Side-chain changes in a nanobody directed at a putative Micrococcales kinase

A loop tryptophan is the most distinctive residue of this site on the target, a putative kinase from Micrococcales. Every structure and binding effect described here is computed rather than measured.

Target sequence: MSSVSPATPPVRVVLLCGPAGSGKSYLARAMAREGWVRLSIDELAWEQGLRHHPLPDERLARLNEELQDRLLATVARGDDVVVDASFWSRRRREDYRSLPYPRAVEVEVWYLRTPEPVLRTRIAARTNSGPDDVALTQDVLTGFLAGFEVPTPDEGRLRVIDADEG

Starting nanobody: QVQLVESGGGLVQPGGSLRLSCAASGFTLSNYWNYWVRQAPGKGPEWLSHMSADGSTTKYTDSVKGRFTISRDNAKNTLYLQMNSLKPDDTAVYYCVALNPDLSLPSYWGQGTQVTVSS

Modelled complex:
Amino acid sequence: MSSVSPATPPVRVVLLCGPAGSGKSYLARAMAREGWVRLSIDELAWEQGLRHHPLPDERLARLNEELQDRLLATVARGDDVVVDASFWSRRRREDYRSLPYPRAVEVEVWYLRTPEPVLRTRIAARTNSGPDDVALTQDVLTGFLAGFEVPTPDEGRLRVIDADEG
Amino acid sequence: QVQLVESGGGLVQPGGSLRLSCAASGFTLSNYWNYWVRQAPGKGPEWLSHMSADGSTTKYTDSVKGRFTISRDNAKNTLYLQMNSLKPDDTAVYYCVALNPDLSLPSYWGQGTQVTVSS
Repeated sequence: MSSVSPATPPVRVVLLCGPAGSGKSYLARAMAREGWVRLSIDELAWEQGLRHHPLPDERLARLNEELQDRLLATVARGDDVVVDASFWSRRRREDYRSLPYPRAVEVEVWYLRTPEPVLRTRIAARTNSGPDDVALTQDVLTGFLAGFEVPTPDEGRLRVIDADEG
Repeated sequence: QVQLVESGGGLVQPGGSLRLSCAASGFTLSNYWNYWVRQAPGKGPEWLSHMSADGSTTKYTDSVKGRFTISRDNAKNTLYLQMNSLKPDDTAVYYCVALNPDLSLPSYWGQGTQVTVSS
């Protein structure tokens, strides 16, 4: 069947999906060097002075609102955008696909599939020394992997990236 | 000011039971994943159990599966760990932890509650 390009191409929105250590920030920074706008929830938290879990409810809500506001503003400018967050839940992925975008968009989830031993090695190398910090990060990763909702094609556009292959 | 306060520990004989509580203030537990973690003398922390933010998923490590039950009372903003069939190897300080999986931030730990299982 025919395909006709729109007069204005849709803005591309990429949602990076994967646990800590999967390589999301590395990929997002590479995309930024190629002209994508990078939005990172961890950097927004840092900018707002947020350093530890848990957060007061208002601060968590504002962080999430700010991420969405920046995403919508980026799309309004016509800029392709990568959202560097975990997107571990299907509901959060669905919510981001259905945001009230001000222009035509093409939203795609990129699932960074990284073997568990690689995740654990990367997490250990990135955390500061200290038994509680390192061990908690490994234990938290165990919990996240157990609850991680792996994306499936029935959700919408999906690309699987094997981080082992670079 | 956010706070997590663990309580309910104590000295118990093998085979006994305890119920631990973790009262949260300054934030809503059900906005986070909630974990129970223990640290035995001379050992690193051990993740025991967690509950997803909406409460739909609970998981347990093999060493406590079938003996421990995680639960949460949202009206009281309190997480619980029911511990049955306690063994000397369960002796540890027990902590609760709240994390948002979308954020790569370290977690704040409180003082925990001591559980000692000894005859």

Numbering is sequential along each chain rather than by an antibody scheme. All changes are in the binder. Each variant is made from and compared with the reference, the best design so far, initially the starting nanobody.

1. Note on L99→D + S104→T + S107→R: predicted binding stays put, as does the reference. In CDR3, D99 trades packing against target H53, V140 and F144 for a hydrogen bond to H53. T104 adds packing on target D42, and R107 on target H53, perhaps offsetting the lost nonpolar contact.

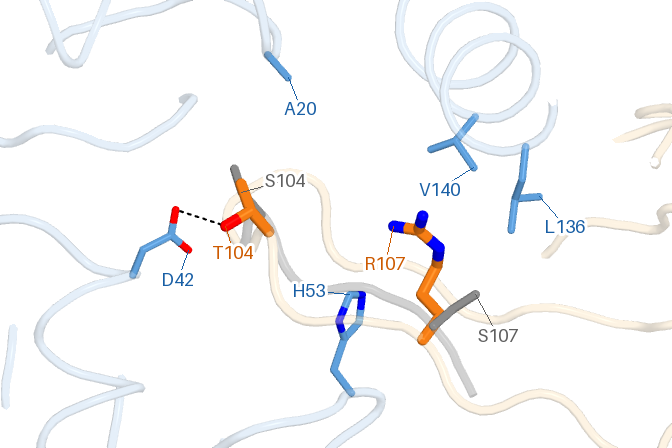
S104→T and S107→R near target D42 and H53, with old side chains gray, new ones orange and target residues blue. Throughout, dashed lines are the polar contacts of just the one model drawn; the text goes by what most predictions agree on, which may be fewer bonds.

2. The likely effect of T28→S + L105→W + P106→S is that predicted binding gets stronger, and this becomes the reference. The pose shifts: CDR3 position 105 leaves target residues 50–53 for P19, A20, W88, I123 and F144, a nonpolar cluster plausibly suited to an indole. S106 loses proline's backbone bond to target H53, while S28 in CDR1 keeps the hydrogen bonds to target D57.

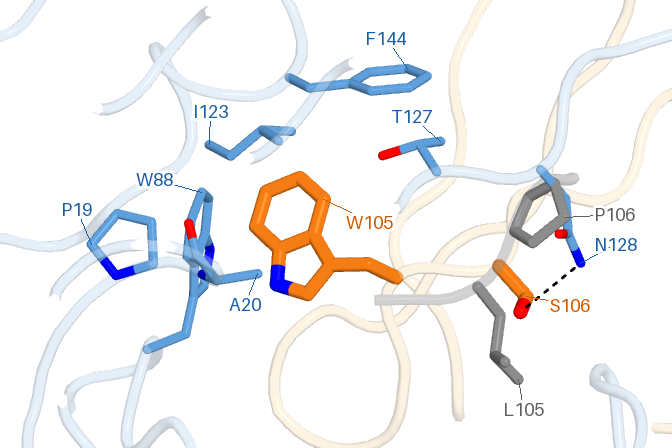
L105→W and P106→S near target W88, I123 and F144, with the old binder laid onto the new pose.

3. As for D54→F + T58→I + S107→L, the binder is predicted to end up binding worse. In CDR2, F54 replaces a salt bridge to target R91 with packing, and position 58 still makes no stable contact. L107 adds target L136, but binder Y32 loses target H53. The cost cannot be assigned to one change.

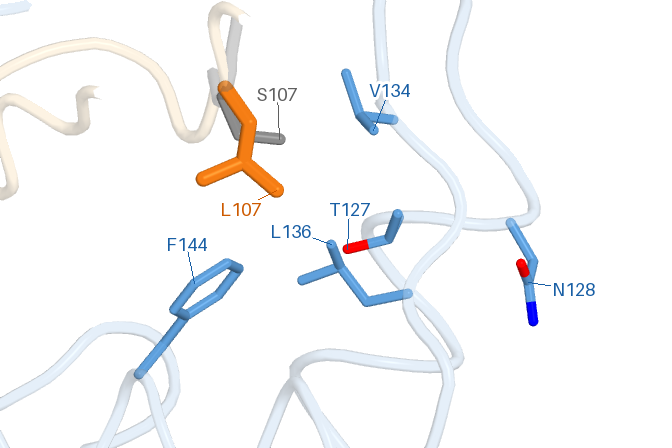
S107→L beside target L136 and F144.

4. Note on Y32→P + K59→T + S106→F + Y108→S: predicted binding goes down sharply. In a shifted pose, P32 in CDR1 loses tyrosine's contacts with target H53, P54 and L55, and T59 in CDR2 releases target A146. New contacts from F106 to target L136 and from S108 to the target H53 backbone apparently fail to compensate.

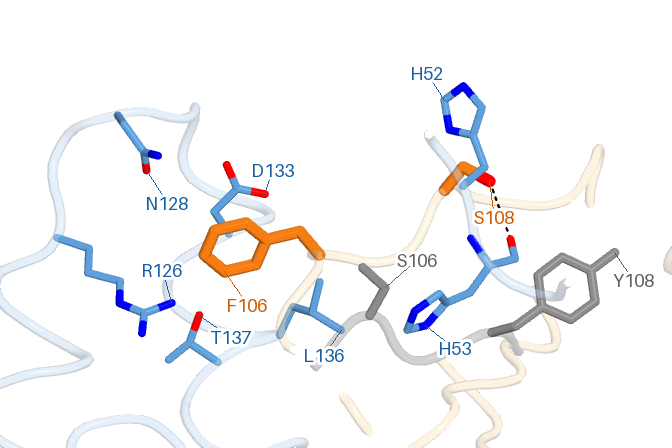
S106→F and Y108→S near target H53 and L136.

5. The likely effect of G26→F + H50→V + D54→F + S107→L is that modelled binding gets stronger, and all four carry forward. V50 in CDR2 meets target G147, F54 lies against target S89 and R91, and L107 spans target T127 and F144. F26 only grazes the target. Since D54→F and S107→L also occur in variant 3, the difference presumably involves F26, V50 or keeping T58.

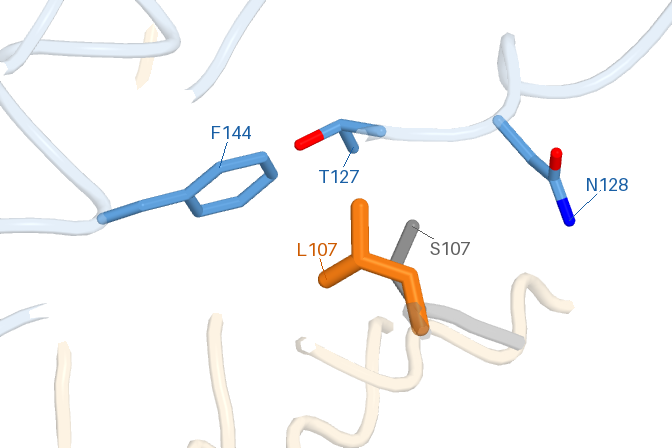
S107→L beside target T127 and F144.

6. As for S56→G + T57→R + V97→Y + L103→T, the modelled binder ends up binding far worse, in a shifted pose. In CDR2, R57 forms a salt bridge with target E149, but G56 loses its hydrogen bond there. In CDR3, Y97 loses target F144, and the smaller, polar T103 gives up target L55 and L63. Lost hydrophobic packing may outweigh the new charge pair.

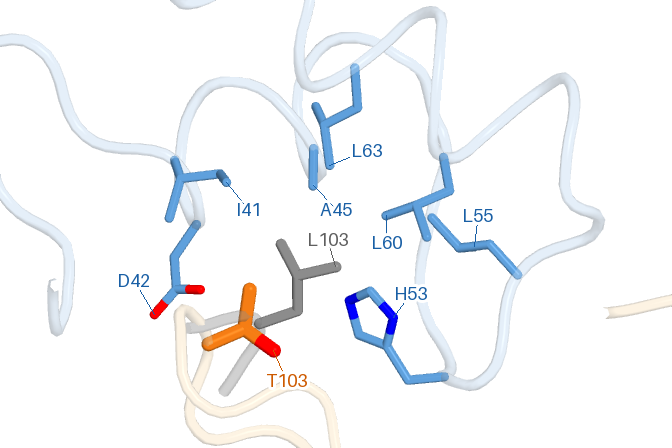
L103→T among target I41, H53, L55 and L63.

7. Note on F54→D + S104→G + W105→F: computed binding stays about level, and the reference stands. D54 restores the salt bridge to target R91, while G104, like serine, makes little contact. F105 cannot hydrogen-bond to target T127 but still covers A20, W88, I123 and F144, suggesting that a smaller aromatic ring can serve.

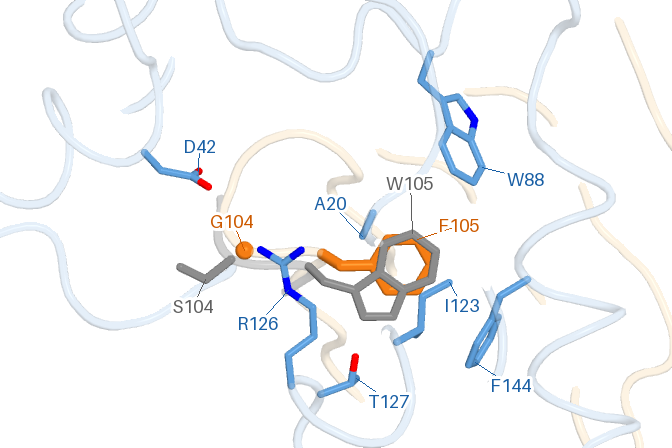
W105→F and S104→G near target D42, W88, I123 and F144.

8. The likely effect of S28→N + S56→I + W105→L is that predicted binding gets much weaker. L105 retains only target A20, losing W88, I123, T127 and F144. I56 forfeits the hydrogen bond to target E149, and N28 bonds to target D57 only through its backbone. Comparison with variant 7 suggests that position 105 needs a broad ring, although that change is not isolated.

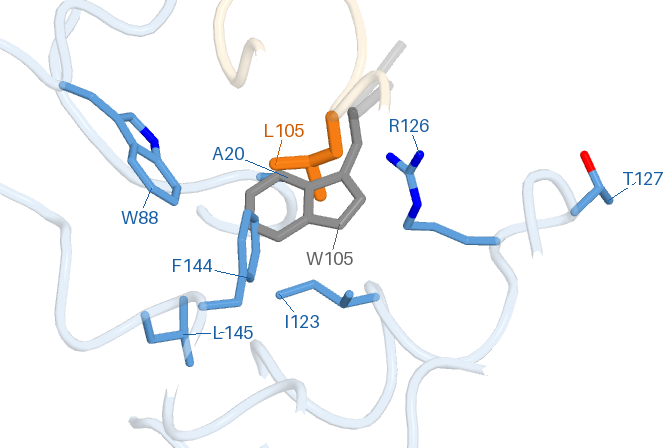
W105→L among target A20, W88, I123 and F144.

9. As for N31→D + L103→K + S104→R + L107→V, the binder is expected to bind far worse. D31 in CDR1 replaces a hydrogen bond to target D57 with a nearby like charge, and K103 keeps target H53 but leaves L55 and L63. R104 makes scant contact, and V107 keeps leucine's partners. Repulsion and lost nonpolar packing are plausible causes.

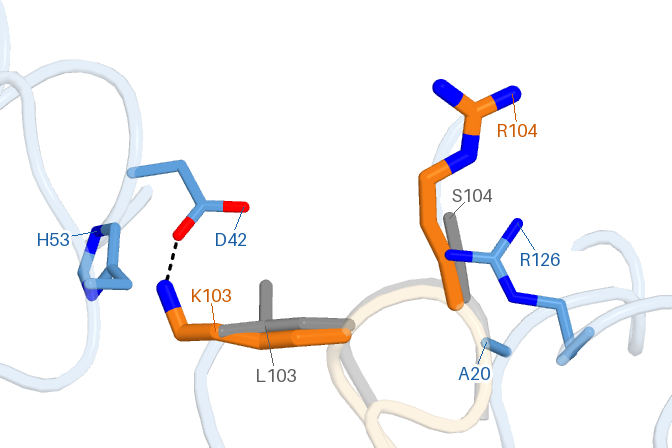
L103→K and S104→R near target H53 and R126, with the old binder superposed on the new pose.

10. Note on S28→D + Y32→I + F54→L: predicted binding falls steeply. The binder cannot be placed reliably, so no new contacts explain the result. Judging from the reference, D28 would face the like charge of target D57, and I32 lacks the tyrosine hydroxyl that bonds to the target L55 backbone.

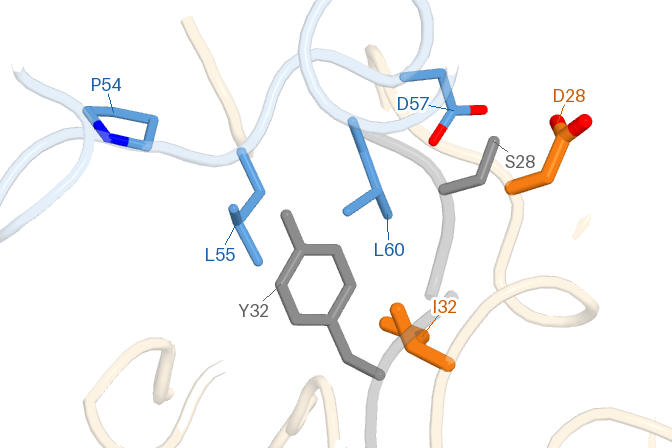
Y32→I and S28→D with target P54, L55, D57 and L60.

11. The likely effect of Y32→F + S104→I + S106→G is that computed binding gets much weaker. Without a hydroxyl, F32 keeps target P54 but loses the L55 backbone bond and L60 packing. Neither I104 nor G106 holds a stable contact, whereas S106 rests on target H53. Both the missing hydroxyl and an altered CDR3 may contribute.

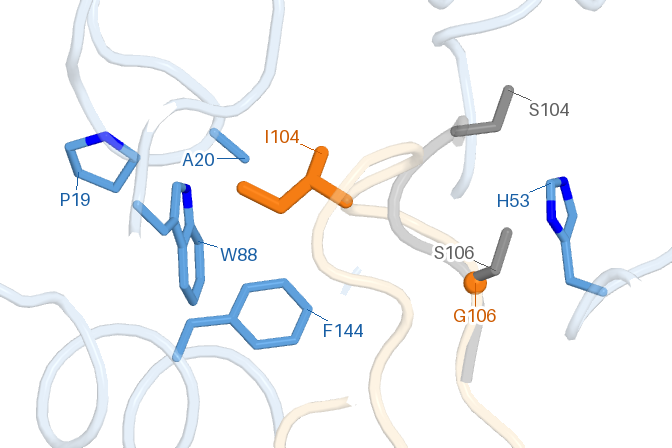
S104→I and S106→G near target A20 and H53, with the old binder overlaid on the new pose.

12. As for N31→Q + T57→S + S106→Y, the binder ends up with worse predicted binding. The longer Q31 keeps target L60 but loses the hydrogen bond to target D57. Binder S57 still bonds to target E149 but no longer packs against it. These losses seem to outweigh the added reach of Y106 to target N128.

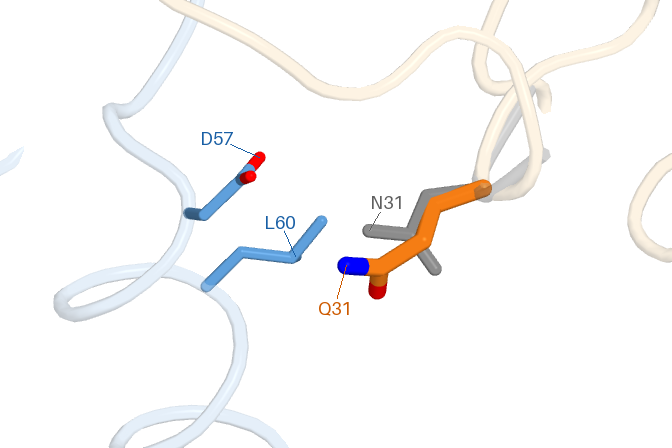
N31→Q beside target D57 and L60.

13. Note on A53→D + S104→G + L107→I: predicted binding goes up, making this the reference. G104 forms a backbone hydrogen bond to target D42, and neighbouring L103 gains target I41. D53 in CDR2 only brushes target S89, while I107 keeps target F144 but not T127. Glycine's flexibility may help the loop settle, but it yields no such bond in variant 7, so context probably matters.

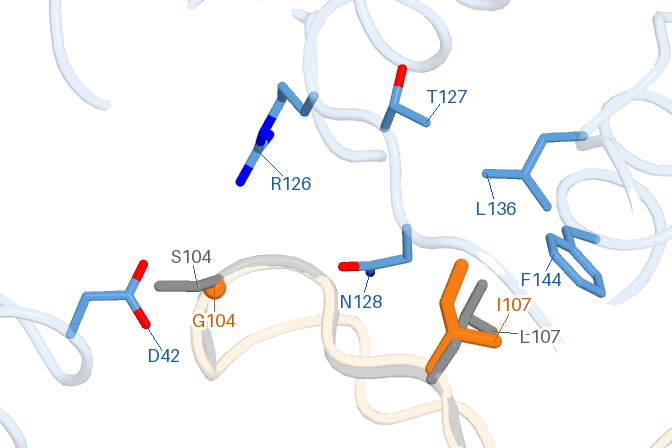
L107→I and S104→G near target D42, T127 and F144.

14. The likely effect of F27→L + Y32→L + F54→N + D102→E is that modelled binding gets far weaker. The CDR1 leucines both lose target P54, L32 also loses target L55 and L60, and N54 makes little contact. E102 in CDR3 gains a salt bridge to target R92, apparently too little to make up for the lost aromatic packing.

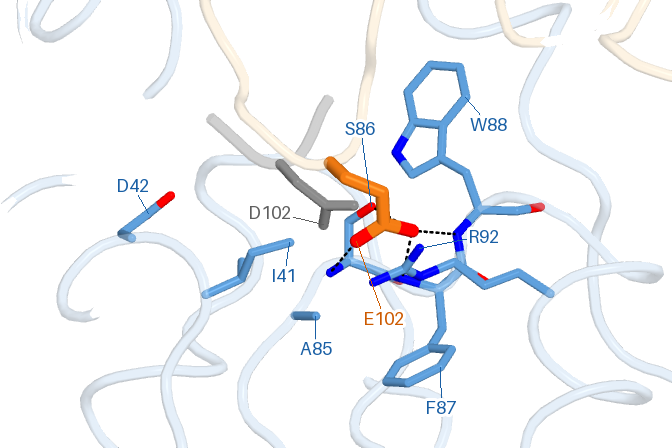
D102→E among target S86, F87 and R92.

15. As for D53→T + F54→V + D102→Y, the binder is computed to bind far worse. Y102 lies against target I41 and R92 but loses aspartate's hydrogen bonds to target S86. T53 gains target W88, V54 loses target S89, and the pose shifts. A bulky ring may fit poorly where a short carboxylate bonds to the target loop.

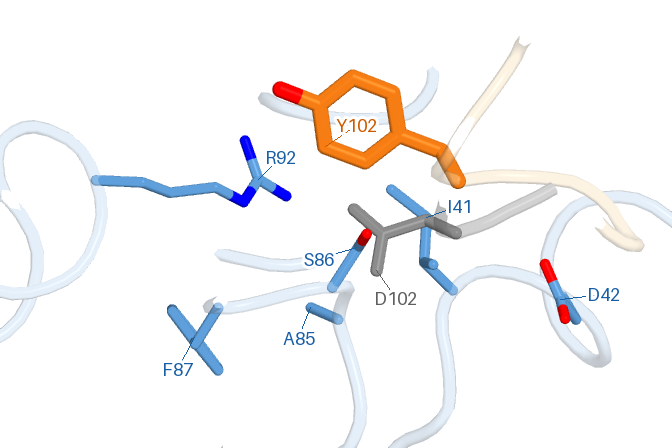
D102→Y among target I41, S86 and R92.

The best design is variant 13, predicted to bind far better than the start. It carries G26→F + T28→S + H50→V + A53→D + D54→F + S104→G + L105→W + P106→S + S107→I.

Final nanobody: QVQLVESGGGLVQPGGSLRLSCAASFFSLSNYWNYWVRQAPGKGPEWLSVMSDFGSTTKYTDSVKGRFTISRDNAKNTLYLQMNSLKPDDTAVYYCVALNPDLGWSIYWGQGTQVTVSS

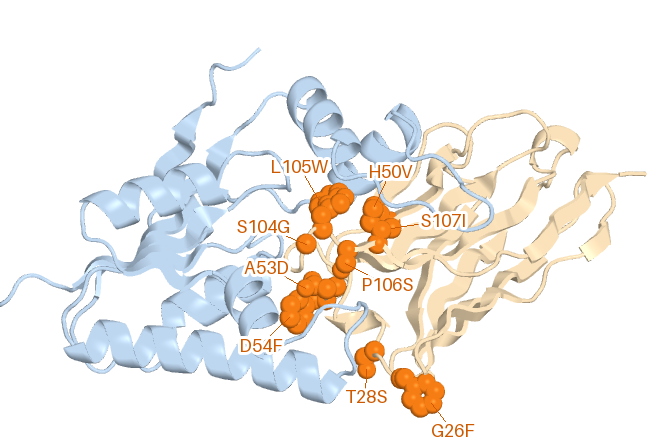
The final complex, with the target pale blue, the binder pale orange and side chains that differ from the start as orange spheres.

Because every variant combines changes, preferences at single positions are inferences. In CDR3, the predictions favor an aromatic residue at 105 against target A20, W88, I123 and F144, leucine at 103 against target L55 and L63, and aspartate at 102 bonded to target S86. Small serine or glycine suits 104, and leucine or isoleucine at 107 covers target F144. In CDR1, they favor tyrosine at 32, with its ring on target P54 and its hydroxyl on the target L55 backbone, plus the short, neutral donors S28 and N31 facing target D57. In CDR2, the hydroxyls of S56 and T57 suit target E149, while 54 appears to accept phenylalanine or aspartate beside target R91. The predictions disfavor acidic residues facing target D57, replacement of binder Y32, polar residues at 103, leucine at 105, and new salt bridges gained at the expense of nonpolar packing.